How can a small protein hold a surface that is part grease, part charge and part bare strand backbone? The target here is a phage ABA sandwich domain-containing protein from Paenibacillaceae, possibly one domain of it.

Target sequence: MNNTWSNLTSFERNLLVGIKVMDFPNNKNFSDDWKNSFTYHHDLGMWNYSTNPRQAYDVIEKLIDEGHVVEIKIHNLKQFFCRIALSTEILSGTSFSEAESFQESICLAALRAKGYVIT

The binder is a 70-residue minibinder.

Starting binder sequence: MKVLIFEIEDPELVKKLYEEIAKQAKEQGLNVTIEFDDGVLKFSSPESLKELFELIIDNFEKLIEILSKQ

Here is the predicted structure of the unmutated complex.
Amino acid sequence: MNNTWSNLTSFERNLLVGIKVMDFPNNKNFSDDWKNSFTYHHDLGMWNYSTNPRQAYDVIEKLIDEGHVVEIKIHNLKQFFCRIALSTEILSGTSFSEAESFQESICLAALRAKGYVIT
Amino acid sequence: MKVLIFEIEDPELVKKLYEEIAKQAKEQGLNVTIEFDDGVLKFSSPESLKELFELIIDNFEKLIEILSKQ
């Protein structure tokens, strides 16, 4: 059980987002077939949600298409916050996810919006 | 309608970001509405916010670089 964001590699972070948020096929053991397909696309520079802010937009768009509202806040030019919820009313009671980049804060907020427990 | 809310604690930075993004979005003919009130940027579009988001990222990175030299 890998519930600590800081302990994940960027590949593991991106795979987690792919499975939990982007509806990629779920393989609890990350079987060779699925992992090889994800690795192939990742090596081509695709599905880099946690390291590429422009690809993190695909996460935002996915959640907005599902009816979510997305809020991003920046403090001190180095602290990024994101919260995502199914309405503005729910959003006001939702805790911000903090990270050192836009794309990481988006990924964390998206995982939490899907009910994934991550610290 | 797709909506993205942006808030930046630095009022001078958010104003500069607003002005440049609004200019570039108009020049590119993007189908977006940009609202700026009390330090909060609200972007909305009936289609996609992808090109706008790329403008936000590009301009934010540029402004951070400029400000870090002060």

The target site combines a helical stretch (Pro53 to Asp65) with a strand (Val69 to His75). Greasy side chains such as Ile60, Ile64, Val70, Ile72, Ile74 and Phe102 lie among charged ones such as Arg54, Asp58, Glu61, Asp65, Glu71 and Lys73. The starting binder lays its first strand, residues 2 to 8, along the target strand, and sets its second helix, from Lys50 on, against the target's helical side and Phe102. A binder must cover the grease, answer the charges and keep the strands paired.

Every structure and every binding effect below is computed, not measured in an experiment. Each variant is made from the best design so far, and its mutations are carried forward only if it is predicted to be better.

Label the Leu4Arg variant, in the middle of the binder's first strand, as gain, loss or neutral with respect to binding.
Prediction: Loss, and a large one. Leu4 packs against target Val70; Arg4 hardly meets it. The modelled binder shifts, and neighbouring Ile5 loses its backbone hydrogen bond with Val70. A likely reason is that a charged side chain is costly to bury among greasy ones.

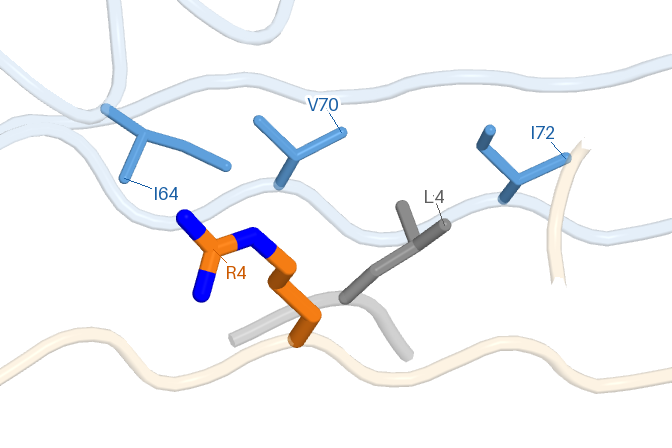
Leu4Arg on the binder, with target Ile64, Val70 and Ile72; the old side chain is gray, the new one orange and the target's residues blue. Here and below, any dashes link polar atoms that lie close in one sampled model; a bond that most other predictions lack is treated as absent in the text.

Characterise the binding outcome of Glu7Pro, further along the same strand.
Prediction: Impaired binding. Glu7 pairs through its backbone with target Ile72 and Ile74, and its side chain packs on Lys73 while sitting near the like-charged Glu71. Pro7 keeps only the Lys73 packing, and Glu9 loses its backbone bond with Ile74. Proline has no backbone N-H to offer, which probably explains the broken pairing.

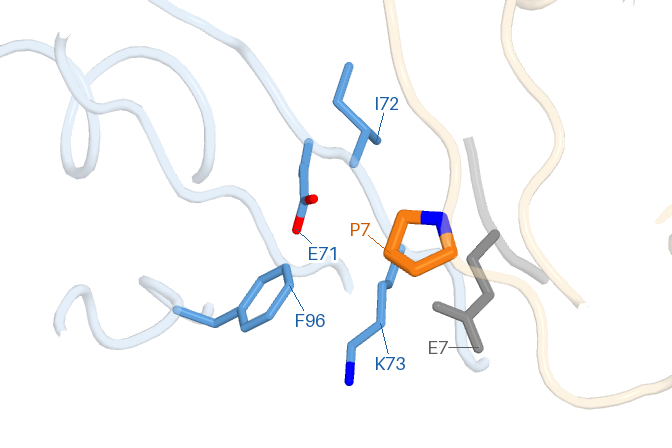
Glu7Pro on the binder, with target Glu71, Ile72, Lys73 and Phe96.

Suppose Phe6Tyr were present in the first strand. Would this binder become a poorer binder of the target?
Prediction: Yes, a poorer one. Phe6 packs on target Ile72, Ile74 and Phe102; Tyr6 keeps Ile72 and Phe102 but loses Ile74. The ring survives, so the inferred cost is the added hydroxyl, a polar group in greasy surroundings.

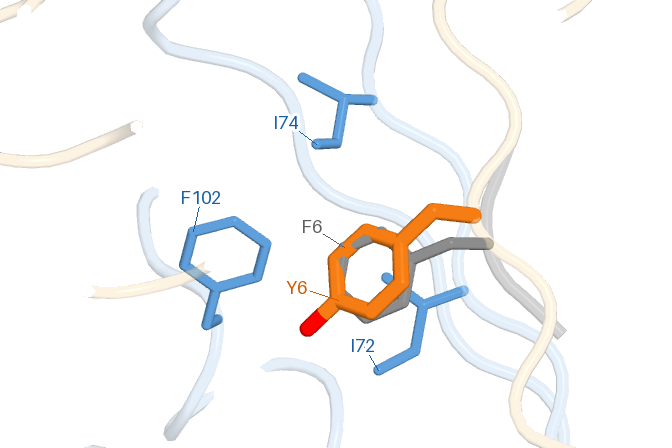
Phe6Tyr on the binder, with target Ile72, Ile74 and Phe102.

Tag the Glu9Leu variant, in the loop just after the first strand, with one of: better, worse, tie.
Prediction: Tie. Glu9 makes a backbone hydrogen bond with target Ile74 and packs on His75. Leu9 keeps both contacts and adds packing on Lys73. The preserved backbone bond may be why so large a change of side chain costs nothing here.

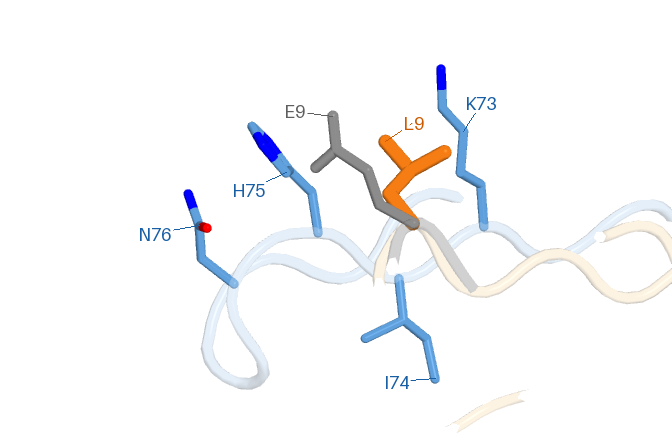
Glu9Leu on the binder, with target Lys73, Ile74, His75 and Asn76.

Would you expect Leu4Met + Glu9Tyr + Phe60Lys, spread over the first strand, the loop after it and the second helix, to help this binder engage the target?
Prediction: No, it should hinder engagement. Met4 keeps Val70 and adds target Ile60, and Tyr9 bonds through its backbone with Ile74 and Asn76. Lys60, however, loses the packing on Ile74 that Phe60 had, keeping Phe80 and Phe102. A charged lysine in that greasy spot is a plausible culprit, but the three mutations came together and the blame can't be assigned.

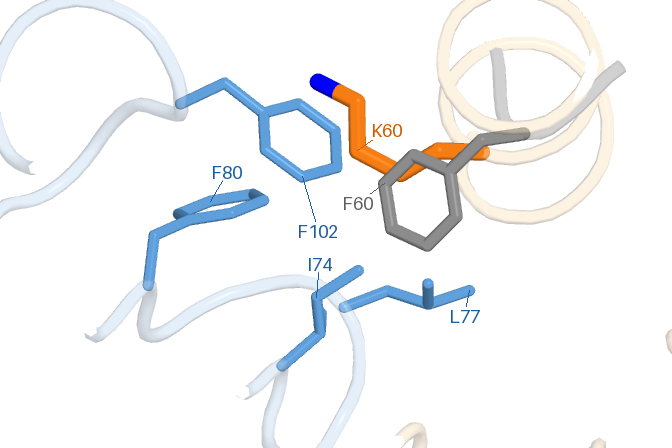
Phe60Lys on the binder, with target Ile74, Leu77, Phe80 and Phe102.

Should I prioritize Asp58Ile, in the second helix, when choosing which binders to make?
Prediction: No particular reason; binding is unchanged. Asp58 forms a salt bridge with target Arg54, and Ile58 scarcely reaches it. Binder Glu54 now forms a salt bridge with the same arginine, which may make up for the lost charge.

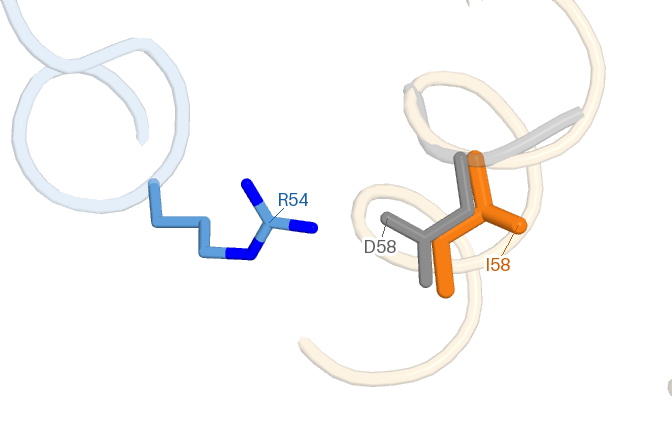
Asp58Ile on the binder, with target Arg54.

Label the Leu13Phe + Ser48Val + Leu49Asp variant, with one mutation in the first helix and two in the loop before the second, as gain, loss or neutral with respect to binding.
Prediction: Loss, and a large one. Phe13 still packs on target Leu77. Val48 gives up Ser48's hydrogen bond to Glu61 but gains a backbone bond to Tyr57 and packs on it. Asp49 loses both of those Tyr57 contacts, which Leu49 had made. Trading grease for charge at position 49 may well hurt, though the variant doesn't isolate it.

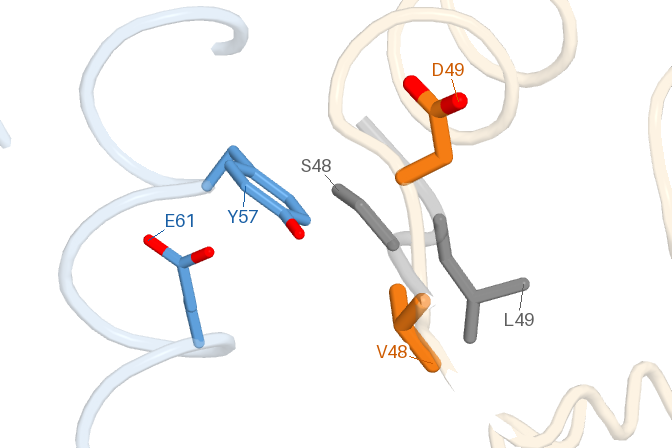
Ser48Val and Leu49Asp on the binder, with target Tyr57 and Glu61.

Characterise the binding outcome of Glu7Tyr + Glu61Asp + Ile64Glu, one mutation in the first strand and two in the second helix.
Prediction: Unchanged binding. Tyr7 keeps the backbone pairing with target Ile72 and Ile74 and the packing on Lys73, and removes the like charge near Glu71. Asp61 loses Glu61's salt bridge with Arg54, and Glu64 nearly loses Ile64's packing on Leu77. Gains and losses may cancel, but the variant can't show which mutation does what.

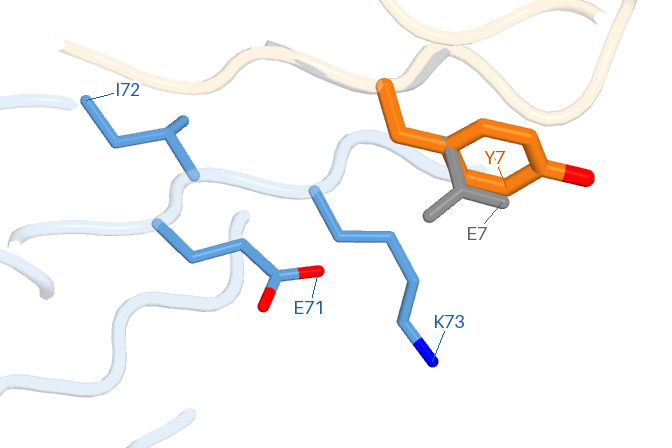
Glu7Tyr on the binder, with target Glu71, Ile72 and Lys73.

Suppose Phe60His were present in the second helix. Would this binder become a poorer binder of the target?
Prediction: No, about as good as before. His60 packs on the same target residues as Phe60: Ile74, Phe80 and Phe102. Nearby, binder Glu61 loses its salt bridge with Arg54. Histidine is also a flat aromatic ring, which probably lets it stand in for phenylalanine.

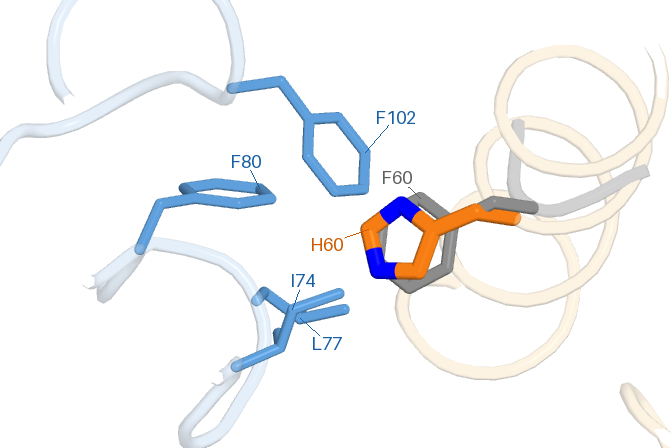
Phe60His on the binder, with target Ile74, Leu77, Phe80 and Phe102.

Tag the Gly39Asn variant, in a binder loop, with one of: better, worse, tie.
Prediction: Better, so this becomes the best design so far. Neither Gly39 nor Asn39 has a steady contact with the target, and Phe6 even loses its packing on Ile74. The contacts don't explain the gain; asparagine is less flexible than glycine, so a steadier loop is one possibility.

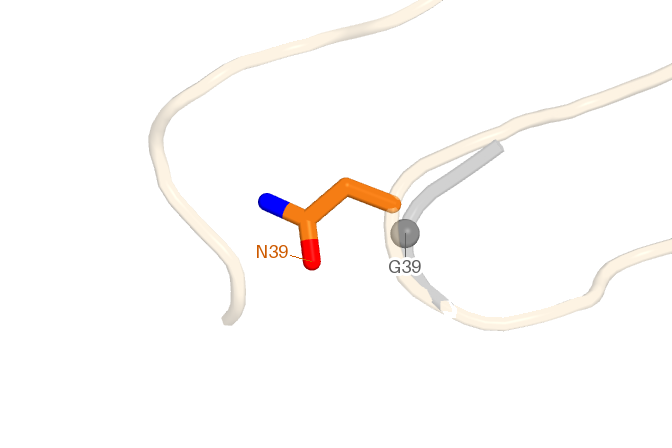
Gly39Asn on the binder; no target residue is close enough to be drawn.

Would you expect Glu9Lys + Phe53Lys + Ser68Ala, the first in the loop after strand one and the others in the second helix, to help this binder engage the target?
Prediction: No, engagement seems unaffected. Lys9 keeps the backbone bond with Ile74 and the packing on His75, but loses Glu9's side-chain bond to the backbone of Asn76. Phe53 packs on target Tyr57 and Ile60; Lys53 gives up Ile60, packs on Arg54 and Tyr57, and forms a salt bridge with Asp58. Ala68 only grazes Leu77. Elsewhere, Lys2 loses its salt bridge with Asp65 and Ser48 its bond to Glu61, which may offset the new charge pair.

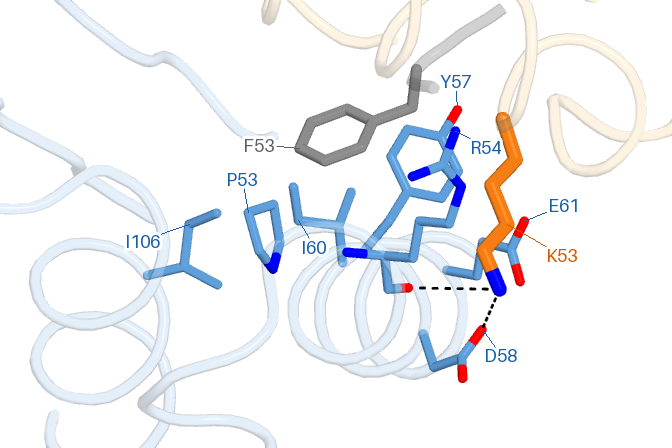
Phe53Lys on the binder, with target Pro53, Arg54, Tyr57, Asp58, Ile60, Glu61 and Ile106.

Should I prioritize Gln28Lys + Phe53Lys + Ile57Met, one mutation in the first helix and two in the second, when choosing which binders to make?
Prediction: Yes, prioritize it; binding rises, and this is now the best design so far. Lys53 again pairs with target Asp58 and packs on Arg54 and Tyr57, and its side chain also bonds to the backbone of Arg54. Ile57 packs on Pro53 and Phe102; Met57 keeps both and adds Arg54 and Tyr57. Residue 28 touches nothing before or after. Methionine's longer, more flexible chain may explain its wider reach, but the gain belongs to the set.

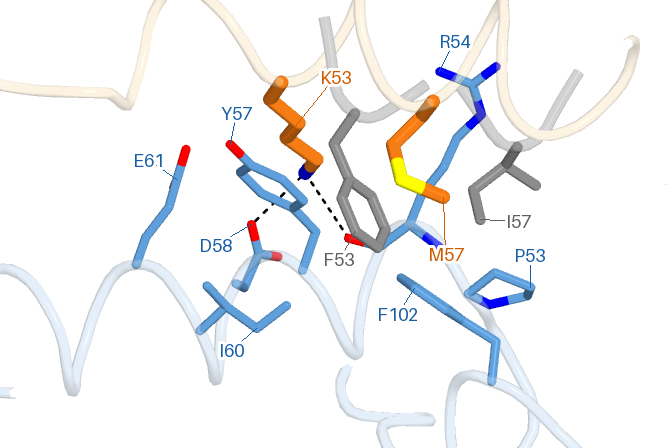
Phe53Lys and Ile57Met on the binder, with target Pro53, Arg54, Tyr57, Asp58, Ile60, Glu61 and Phe102.

Label the Leu4Ile variant, back in the first strand, as gain, loss or neutral with respect to binding.
Prediction: Loss. Leu4 now packs on target Tyr57 and Val70; Ile4 keeps Val70 and exchanges Tyr57 for Ile60. Both side chains are greasy and similar in size, so the contacts alone don't explain the drop. The different branching may fit less well.

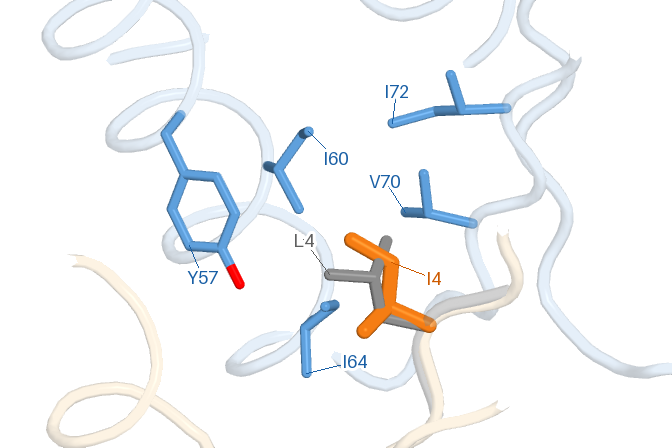
Leu4Ile on the binder, with target Tyr57, Ile60, Ile64, Val70 and Ile72.

Characterise the binding outcome of Ser68Asn, near the end of the second helix.
Prediction: Unchanged binding. Ser68 only brushes target Leu77, while the larger Asn68 packs on it. Binder Ile64 loses its own packing on Leu77, so one contact seems to replace another.

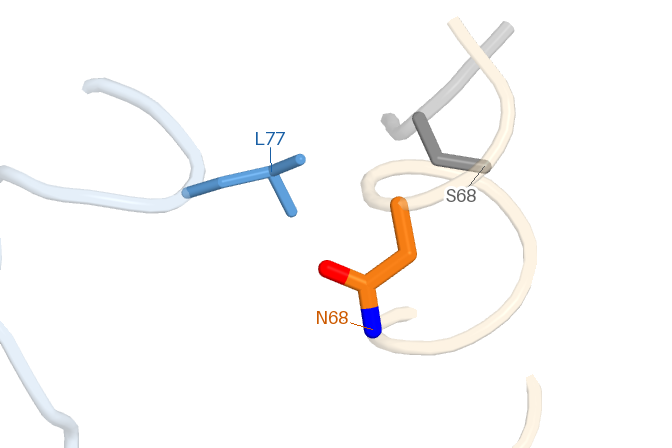
Ser68Asn on the binder, with target Leu77.

Suppose Leu49Ile were present in the loop leading into the second helix. Would this binder become a poorer binder of the target?
Prediction: No, a better one, and it becomes the best design so far. Leu49 packs on target Ile64 alone. Ile49 keeps that, adds packing on Tyr57 and Glu61, and makes a backbone hydrogen bond to Tyr57. Leu4 loses Tyr57 in exchange. The two side chains are equally greasy, so shape rather than polarity is the likely difference.

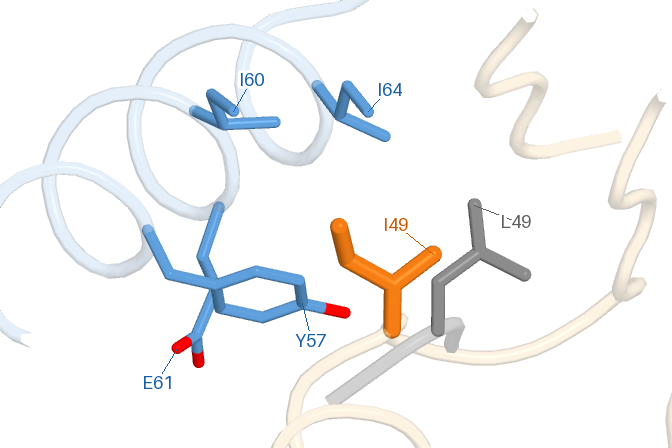
Leu49Ile on the binder, with target Tyr57, Ile60, Glu61 and Ile64.

Tag the Phe60Tyr variant, in the second helix, with one of: better, worse, tie.
Prediction: Tie. Phe60 packs on target Ile74, Phe80 and Phe102; Tyr60 keeps Ile74 and Phe102 and swaps Phe80 for Pro53. The aromatic ring remains, which probably matters more here than the added hydroxyl.

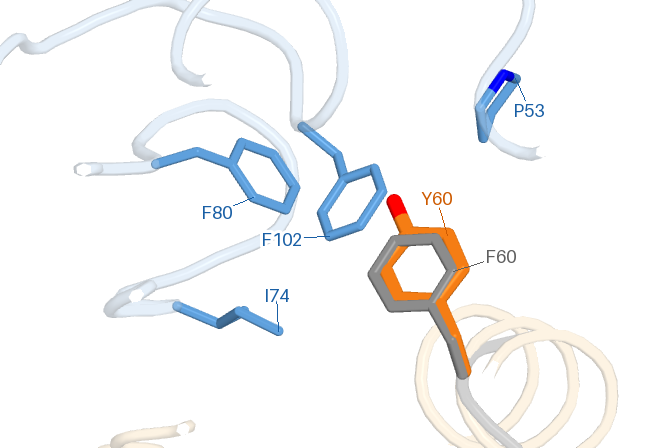
Phe60Tyr on the binder, with target Pro53, Ile74, Phe80 and Phe102.

Would you expect Glu9Tyr, in the loop after the first strand, to help this binder engage the target?
Prediction: No, it should hinder engagement, and badly. In the best design so far, Glu9 forms a salt bridge with target Lys73 and packs on His75. Tyr9 packs on both and gains a backbone bond with Ile74, but it has no negative charge to offer the lysine. That loss is a plausible cause, though the contacts don't account for so large a drop.

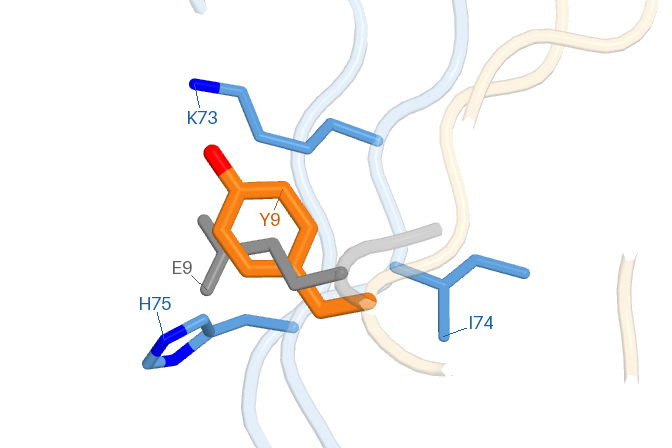
Glu9Tyr on the binder, with target Lys73, Ile74 and His75.

Should I prioritize Asp58Gly, in the second helix, when choosing which binders to make?
Prediction: No, deprioritize it; binding falls. Asp58 forms a salt bridge with target Arg54, and Gly58 scarcely reaches it. Isoleucine here also lost that bridge, yet came out even in the starting design. Glycine's known tendency to loosen helices may be the added cost.

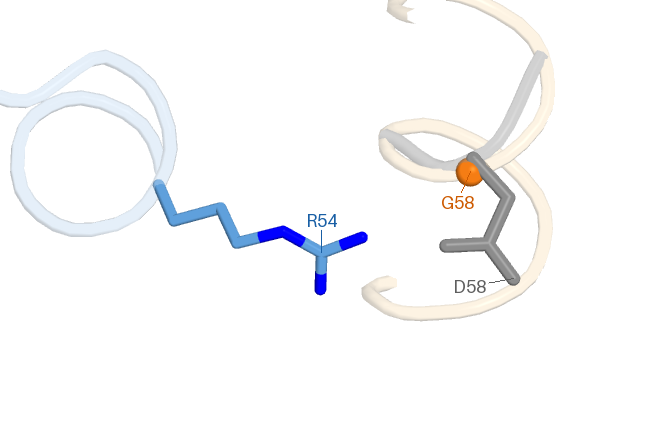
Asp58Gly on the binder, with target Arg54.

Label the Lys50His variant, at the start of the second helix, as gain, loss or neutral with respect to binding.
Prediction: Neutral. Lys50 packs on target Glu61; His50 does too, and adds a hydrogen bond to it. Both side chains can suit an acidic neighbour, which may be why the exchange changes little.

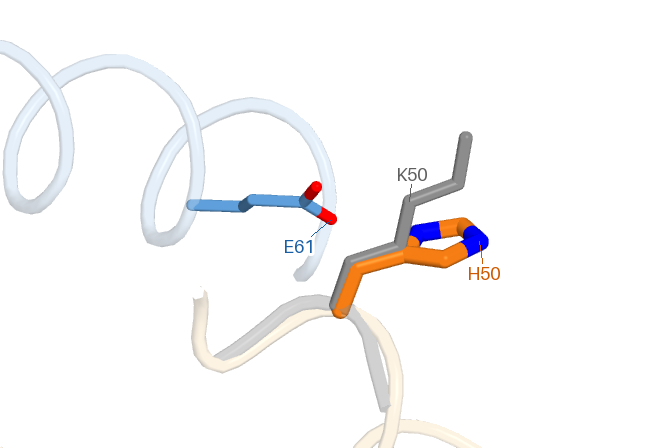
Lys50His on the binder, with target Glu61.

The best design overall is therefore the one reached with Leu49Ile. It carries Gln28Lys, Gly39Asn, Leu49Ile, Phe53Lys and Ile57Met, and is predicted to bind far better than the starting design.

Final binder sequence: MKVLIFEIEDPELVKKLYEEIAKQAKEKGLNVTIEFDDNVLKFSSPESIKELKELIMDNFEKLIEILSKQ

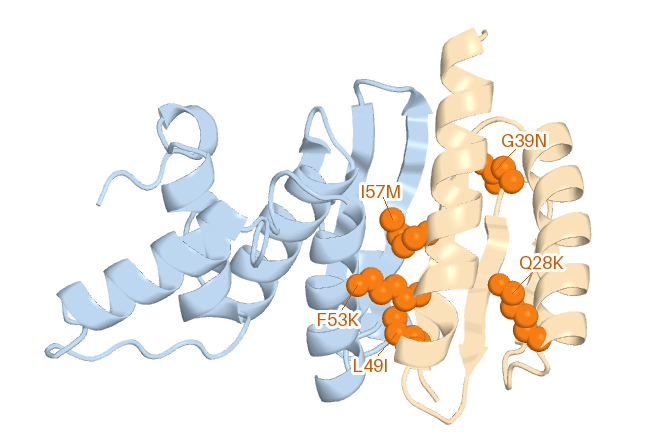
The whole final complex, target pale blue and binder pale orange, with the side chains that differ from the start shown as orange spheres.

What does this target want from a binder? The predictions favor a first strand that keeps its backbone pairing with target Val70, Ile72 and Ile74, so proline is a poor choice at position 7. They favor leucine at position 4, where arginine does great harm and isoleucine some, and phenylalanine at position 6, where even one hydroxyl costs. Position 60 wants an aromatic ring: histidine and tyrosine do as well as phenylalanine, while lysine appears only in a losing set.

In the loop, position 49 favors isoleucine beside Tyr57 and Ile64; aspartate there is suspect, though untested alone. On the second helix, lysine at 53 can answer target Asp58, and methionine at 57 can spread over Pro53, Arg54, Tyr57 and Phe102, but their benefit is predicted only in company. Acidic residues at 54, 58 and 61 suit Arg54. They may partly cover for one another, yet glycine at 58 is best avoided.

Position 9 depends on its setting: leucine passes in the starting design, but once Glu9 pairs with Lys73, tyrosine is a poor replacement. Positions 50 and 68 tolerate the single changes tried. Finally, Gly39Asn is a reminder that a residue far from the target can matter for reasons the contacts don't reveal.